A leucine in a loop, flanked by an arginine and an aspartate, marked this site on the RRM domain of eukaryotic translation initiation factor 3 subunit B from Saccharomyces cerevisiae. The binder was an antibody Fv. All structures here were predicted, and every outcome was computed from them rather than measured.

The target sequence: QYIVVNGAPVIPSAKVPVLKKALTSLFSKAGKVVNMEFPIDEATGKTKGFLFVECGSMNDAKKIIKSFHGKRLDLKHRLFLYTMKD

The starting binder: VH: QVQLVQSGAEVKKPGSSVKVSCKASGGTFLMWTIHWVRQAPGQGLEWMGDIDLLLDEIDYNQRFKGRVTITADESTSTAYMELSSLRSEDTAVYYCARRPGMMGRLALDIWGQGTLVTVSS VL: DIVMTQTPLSLSVTPGQPASISCRSSQSLKEGDEDRYLHWYLQKPGQSPQLLIYEISNRASGVPDRFSGSGSGTDFTLKISRVEAEDVGVYYCMQHFELPFTFGQGTKLEIK

The predicted pose of the binder on its target:
Amino acid sequence: QYIVVNGAPVIPSAKVPVLKKALTSLFSKAGKVVNMEFPIDEATGKTKGFLFVECGSMNDAKKIIKSFHGKRLDLKHRLFLYTMKD
Amino acid sequence: QVQLVQSGAEVKKPGSSVKVSCKASGGTFLMWTIHWVRQAPGQGLEWMGDIDLLLDEIDYNQRFKGRVTITADESTSTAYMELSSLRSEDTAVYYCARRPGMMGRLALDIWGQGTLVTVSS
Amino acid sequence: DIVMTQTPLSLSVTPGQPASISCRSSQSLKEGDEDRYLHWYLQKPGQSPQLLIYEISNRASGVPDRFSGSGSGTDFTLKISRVEAEDVGVYYCMQHFELPFTFGQGTKLEIK
Repeated sequence: QYIVVNGAPVIPSAKVPVLKKALTSLFSKAGKVVNMEFPIDEATGKTKGFLFVECGSMNDAKKIIKSFHGKRLDLKHRLFLYTMKD
Repeated sequence: QVQLVQSGAEVKKPGSSVKVSCKASGGTFLMWTIHWVRQAPGQGLEWMGDIDLLLDEIDYNQRFKGRVTITADESTSTAYMELSSLRSEDTAVYYCARRPGMMGRLALDIWGQGTLVTVSS
Repeated sequence: DIVMTQTPLSLSVTPGQPASISCRSSQSLKEGDEDRYLHWYLQKPGQSPQLLIYEISNRASGVPDRFSGSGSGTDFTLKISRVEAEDVGVYYCMQHFELPFTFGQGTKLEIK
């Protein structure tokens, strides 16, 4: 069960492990997180501003979306979370 | 035990610059936003700017008209604030403070001890 | 800039009596359903400011339950149900809604 998270910061790939740990900890307060993947723009060496989250179940995915969709990550970044189901 | 420890008091002449350090310990510095706030003698609190190393973002209070430069060194977990073209009215205690991680409290929950900067001729 | 106006600027309270401090913003701090961009700090004599109440109504760690915050939009209140000697200092509200972030002028609380 997968979520797309849009509105994430664009950061260098070297900083991805820190951001991944932080977002995993944050989302895990609402539902089980199995994995996260940050697409990298090869030309810039930076993330693309979105990520994929693998959840433990559809129920976990729904809880995470309910908790974080439309919420500010910080002053400049707001998260929008969607299921990857068509 | 999260701490912010600032550099010591300084006496400066008008027209010079001062650089105050703020060393973080007890957590993941890269995840924090470090803010700078000053307090002139007998006066209230004035926000100067902030820095976030993870996001490569720096915000300044435009009231200082480019006289403030905020930087950080990830390898030493230290933030810096430099105020240039000092005037007597810049005499104040300068504080650093953190805002913890993403979507945490939006508030400044840990403050440094303050650094007195005195500008006198 | 958002102006934060505190009243009163000074307050002298008999121990055990309640105190109330008002903070008003020059524009709403509410974004959609989110009303969380107002915080309170206490600066005790000779000390750095310390977080007291975050996001309008949440007590910071170690803050006694005699402190409470309330409000919405442009009007916010900090209340102390029974003032104690260790509550002396200057109380500041702060908005974290838009740049530049701004503080109220401060309210000095004294014991009479």

Binder residues carry H: or L: for the heavy or light chain, target residues have no prefix, and numbering is sequential along each chain rather than by an antibody scheme. That leucine, Leu73, met the binder's CDR-H3 loop, as did the helical residues Leu19, Leu26 and Phe68. CDR-H1 and CDR-H2 lay around Lys15, while the light chain reached Arg72, Leu75 and Arg78. Each variant was made from the parent sequence, meaning the best design up to that point.

The H:Met31 to Leu variant was expected to bind about as tightly as the parent sequence, and was not kept. Both side chains rested against Val18 and Ala22, suggesting that this helical patch accepted either hydrophobic shape.

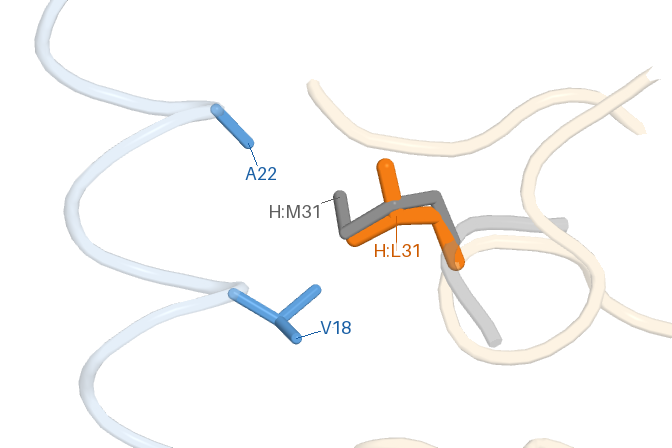
H:Met31 to Leu, with the old side chain in gray, the new one in orange and target residues Val18 and Ala22 in blue. Dashes in these pictures mark polar contacts in a single prediction; the discussion ignores those that don't recur across predictions.

For L:Tyr37 to Arg, predicted affinity was roughly maintained, and the parent sequence stood. The tyrosine had lain against Arg72. Arginine hydrogen-bonded to the Leu75 backbone but brought its positive charge close to that of Arg72, so gain and cost may have cancelled.

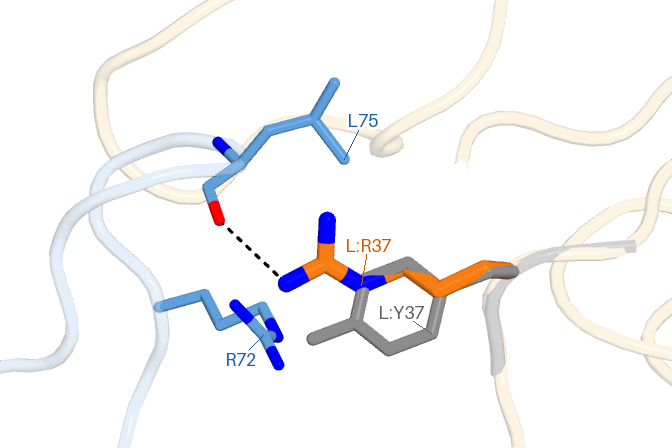
L:Tyr37 to Arg near Arg72 and Leu75, with the old binder laid onto the new pose.

With H:Leu55 to Tyr, the binder's modelled hold on the target was essentially unchanged. The ring kept leucine's contact with Pro9, reached His77 and hydrogen-bonded to Asp74. Such a bond may gain little when it replaces bonds to water. The change was set aside.

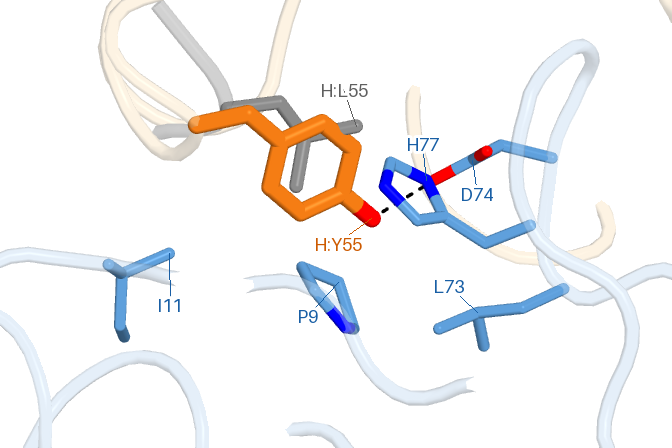
H:Leu55 to Tyr beside Pro9, Asp74 and His77.

Computed binding strength for the variant combining H:Met31 to Leu, H:Met103 to Ser and L:His96 to Asn seemed higher than for the parent sequence. Serine gave up methionine's side-chain contacts, including Leu26 and Phe68, but kept the backbone hydrogen bond to Leu73, and H:Gly104 gained one too. L:Asn96 settled against Leu75, whereas histidine had only grazed Arg72, and H:Arg99 also met Leu75. These gains along the target loop perhaps outweighed the loss. The H:31 change had been neutral alone, and neither of the others was isolated. All three were carried forward.

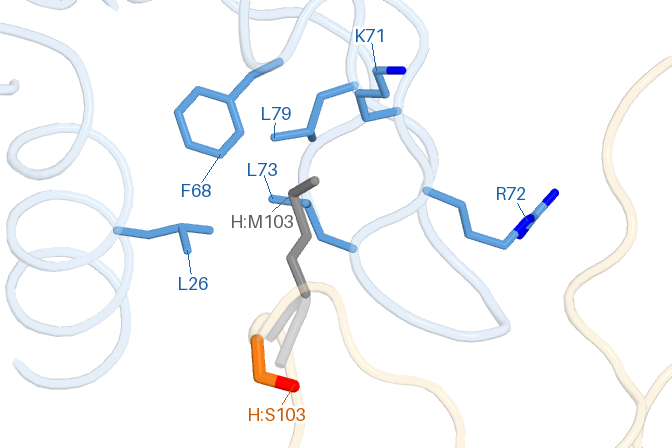
H:Met103 to Ser among Leu26, Phe68, Lys71, Arg72 and Leu73.

The binder bearing H:Gly101 to Tyr, H:Gly104 to Val and L:Glu31 to Asn was predicted to underperform the parent sequence, and was dropped. Tyrosine gained contacts with Pro9, Leu73 and Asp74, but H:103 and H:104 lost their backbone bonds to Leu73, possibly because branched valine could not adopt glycine's conformation. Neutral asparagine also forfeited the salt bridges to Arg72 and Arg78, so the cause remained open.

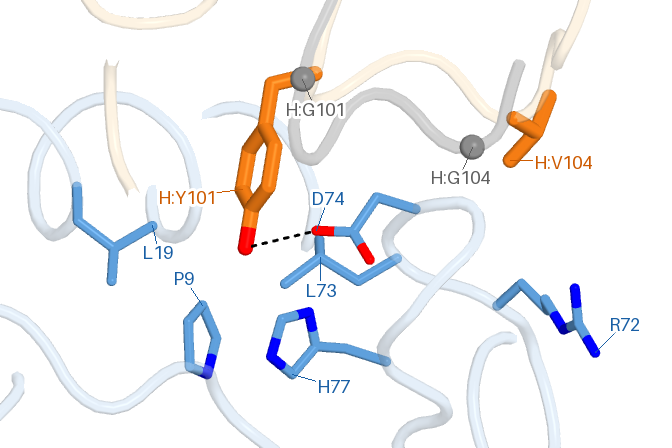
H:Gly101 to Tyr and H:Gly104 to Val around Pro9, Arg72, Leu73 and Asp74.

The H:Arg99 to Asn variant was expected to bind about as tightly as the parent sequence. The long arginine had leaned on Leu75, whereas asparagine merely brushed Asp74. That Leu75 contact apparently mattered little, though arginine stayed.

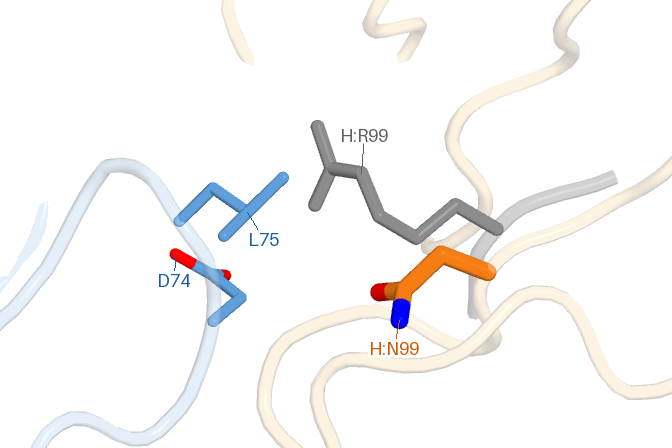
H:Arg99 to Asn next to Asp74 and Leu75.

For H:Met102 to Leu with H:Arg105 to Ile, predicted affinity decreased. Methionine had touched Pro9, Leu19, Leu73 and His77; leucine kept only Leu19 and Leu73. It formed a backbone bond to Leu73, but H:Ser103 and H:Gly104 lost theirs. H:105 had little contact before or after, so the loss of flexible methionine was the likelier, though unproven, cause. Neither change was kept.

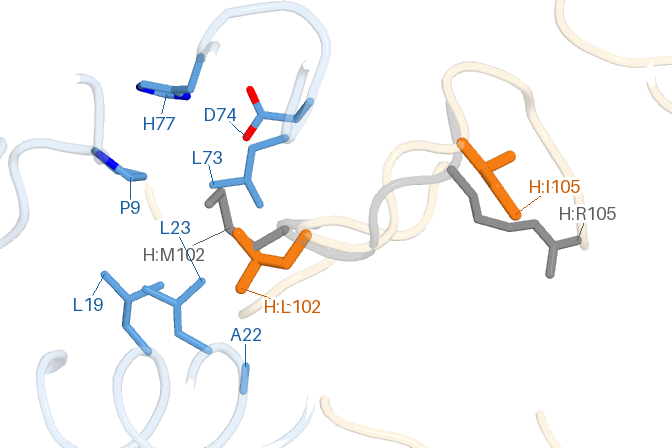
H:Met102 to Leu and H:Arg105 to Ile with Pro9, Leu19, Leu73 and His77.

With H:Leu30 to Asp and L:Asn96 to Phe, the modelled hold loosened, and the parent sequence stood. Aspartate still touched Val18 but lost leucine's contact with Lys15 and formed no salt bridge in exchange. H:Leu54 also let go of Lys15. Phenylalanine met Leu75 as asparagine had. Either a charge beside nonpolar Val18 or the added bulk at L:96 could have been responsible.

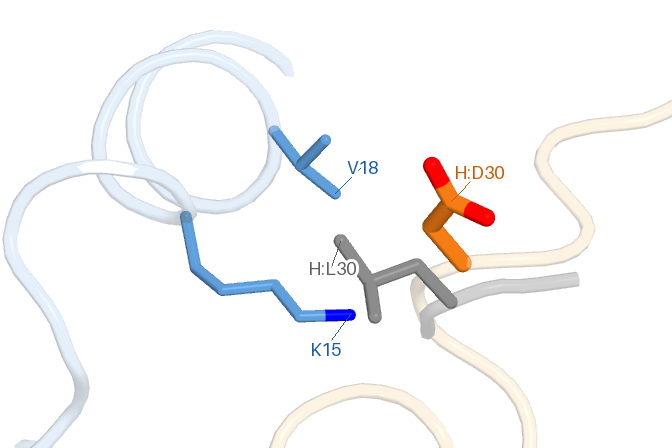
H:Leu30 to Asp beside Lys15 and Val18.

Computed binding strength for H:Met102 to Leu, H:Ser103 to Met and L:Glu34 to Asp together seemed lower than for the parent sequence. H:Met103 regained Leu26 and Phe68, and L:Asp34 paired with Arg72 as well as Arg78. However, H:Leu102 again lacked Pro9 and His77, and H:Gly104 again lost its bond to Leu73. The repetition cast suspicion on H:Leu102 without isolating it. The variant was discarded.

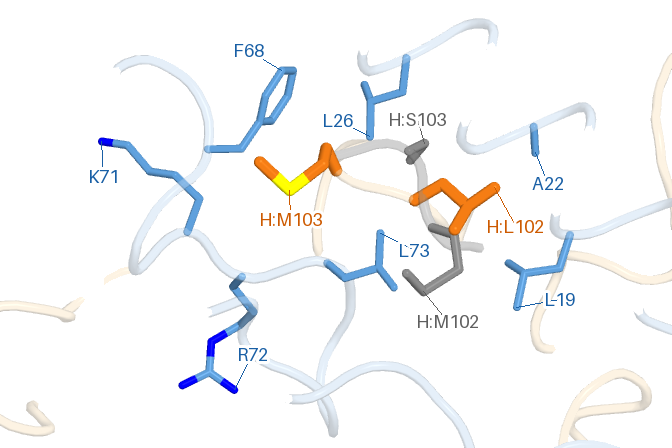
H:Met102 to Leu and H:Ser103 to Met among Leu19, Leu26, Phe68 and Leu73.

The binder bearing H:Gly104 to Ala and H:Leu106 to Lys underperformed the parent sequence in the predictions and went no further. Alanine preserved the backbone bond to Leu73 and touched Arg72 and Asp74. Lysine abandoned leucine's contacts with Arg72, Asp74 and Leu75 and lay near Lys29. Lost packing and charge repulsion were plausible causes, though alanine could not be cleared.

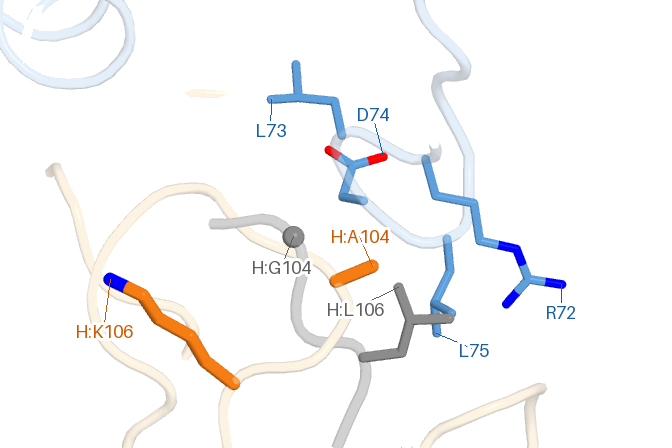
H:Gly104 to Ala and H:Leu106 to Lys along Arg72, Leu73, Asp74 and Leu75.

The L:Arg36 to Ile variant was expected to bind far more tightly than the parent sequence, and replaced it. Arginine had hydrogen-bonded to the backbone of Arg72. Isoleucine instead nestled against that residue, while H:Leu106 and L:Tyr37 ceased to pack there. This lone change probably helped by removing a positive charge beside the target's arginine and offering nonpolar surface to its long side chain.

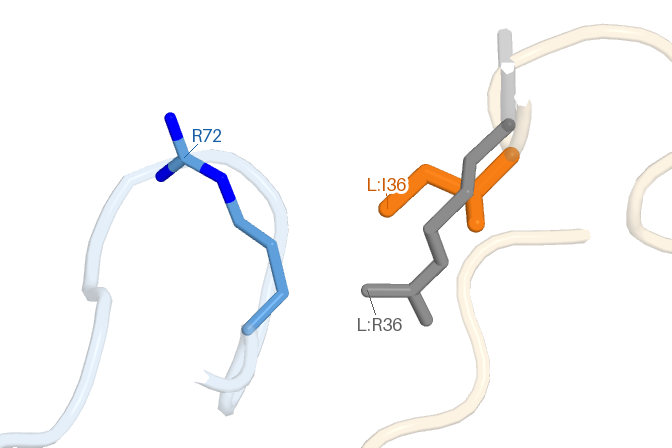
L:Arg36 to Ile beside Arg72.

For H:Leu55 to Val with H:Ser103 to Arg, predicted affinity stayed about level, and neither was adopted. Arginine reached Leu26, Lys71 and Leu73 and hydrogen-bonded to the Arg72 backbone, while the shorter valine largely withdrew from His77. That withdrawal, or the cost of placing a charge among hydrophobic residues, may have offset the new contacts.

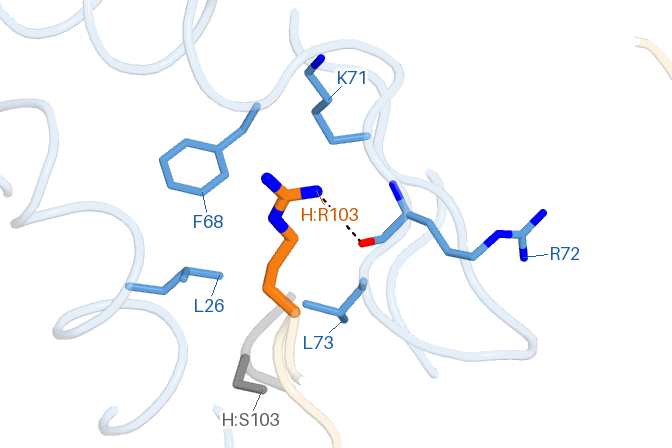
H:Ser103 to Arg among Leu26, Phe68, Lys71, Arg72 and Leu73.

With H:Leu55 to Thr and H:Ser103 to Met, the modelled hold tightened greatly, and both changes entered the parent sequence. Methionine kept serine's backbone bond and added packing against Leu26, Phe68, Arg72 and Leu73, this time with H:Met102 still beside it. Threonine only skimmed His77 and its surroundings, as valine had, and H:Leu54 gained Leu19. The resemblance between threonine and valine pointed toward methionine as the source of the gain, although no variant separated the pair.

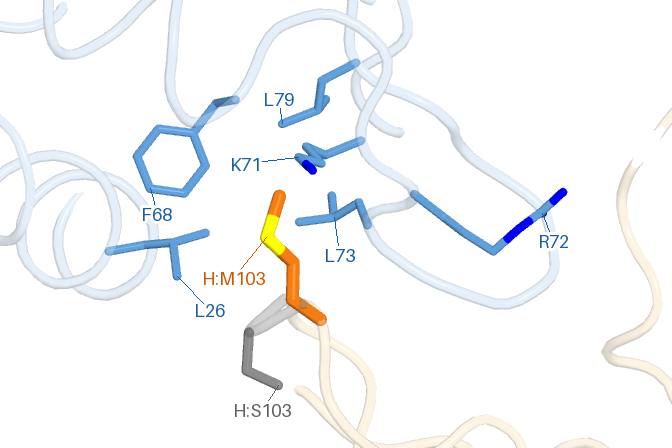
H:Ser103 to Met with Leu26, Phe68, Arg72 and Leu73.

Computed binding strength for H:Leu54 to Asp seemed far lower than for the parent sequence, so leucine stayed. It had pressed against Ile11 and Leu19, whereas aspartate made only glancing contacts, even with the oppositely charged Lys15. H:Met102 also lost Leu19, and H:Leu31 lost Ala22. A carboxylate is costly to strip of water and probably suited this hydrophobic patch poorly.

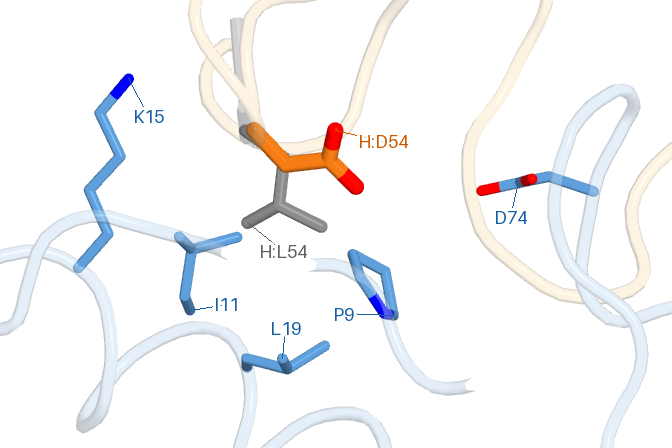
H:Leu54 to Asp near Ile11, Lys15 and Leu19.

The binder bearing H:Leu53 to Thr and L:Asn96 to Ser was predicted to fall short of the parent sequence, and was not kept. Threonine preserved the backbone hydrogen bond to Lys15, while the small serine nearly lost touch with Leu75. Poorer coverage of Leu75 might explain the result, but H:Leu106 gained contact there, and an effect of threonine on its own loop remained possible.

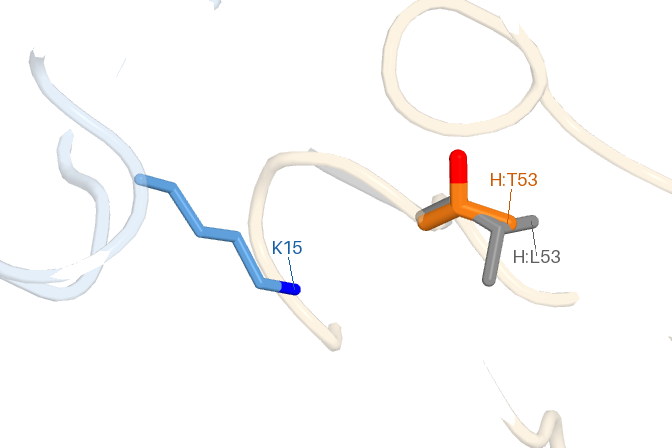
H:Leu53 to Thr beside Lys15.

The best design overall was the variant that brought in H:Thr55 and restored H:Met103. It differed from the start at H:Leu31, H:Thr55, L:Ile36 and L:Asn96, had a confidently modelled interface, and was predicted to bind far more tightly.

Its sequence: VH: QVQLVQSGAEVKKPGSSVKVSCKASGGTFLLWTIHWVRQAPGQGLEWMGDIDLLTDEIDYNQRFKGRVTITADESTSTAYMELSSLRSEDTAVYYCARRPGMMGRLALDIWGQGTLVTVSS VL: DIVMTQTPLSLSVTPGQPASISCRSSQSLKEGDEDIYLHWYLQKPGQSPQLLIYEISNRASGVPDRFSGSGSGTDFTLKISRVEAEDVGVYYCMQNFELPFTFGQGTKLEIK

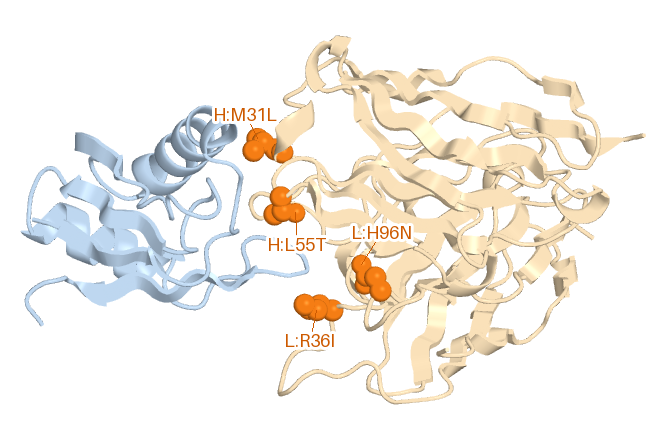
The whole final complex, with the target in pale blue, the binder in pale orange and the side chains that differ from the start as orange spheres.

The predictions favored a hydrophobic center fastened to the backbone of Leu73. Flexible methionines at H:102 and H:103 bonded to that backbone and together covered Leu19, Ala22, Leu23, Leu26 and Phe68, with glycine retained at H:104. Leucine suited H:54 against Ile11 and Leu19, and nonpolar side chains at H:30 and H:31 covered Val18. Isoleucine was favored at L:36 beside Arg72, while L:Asn96, L:Tyr37 and L:Phe101 surrounded Leu75. Acidic residues sat where they could form salt bridges: H:Asp56 and H:Glu74 with Lys15, H:Glu57 and H:Asp59 with Lys76, L:Glu31 with Arg72, and L:Glu34 with Arg72 and Arg78.

The clearest things to avoid, by these predictions, were aspartate at H:54 and arginine at L:36. On the weaker evidence of combined changes, they also disfavored leucine at H:102, charges at H:30 or H:106, added bulk at H:104, and replacing L:Asn96 with phenylalanine or serine.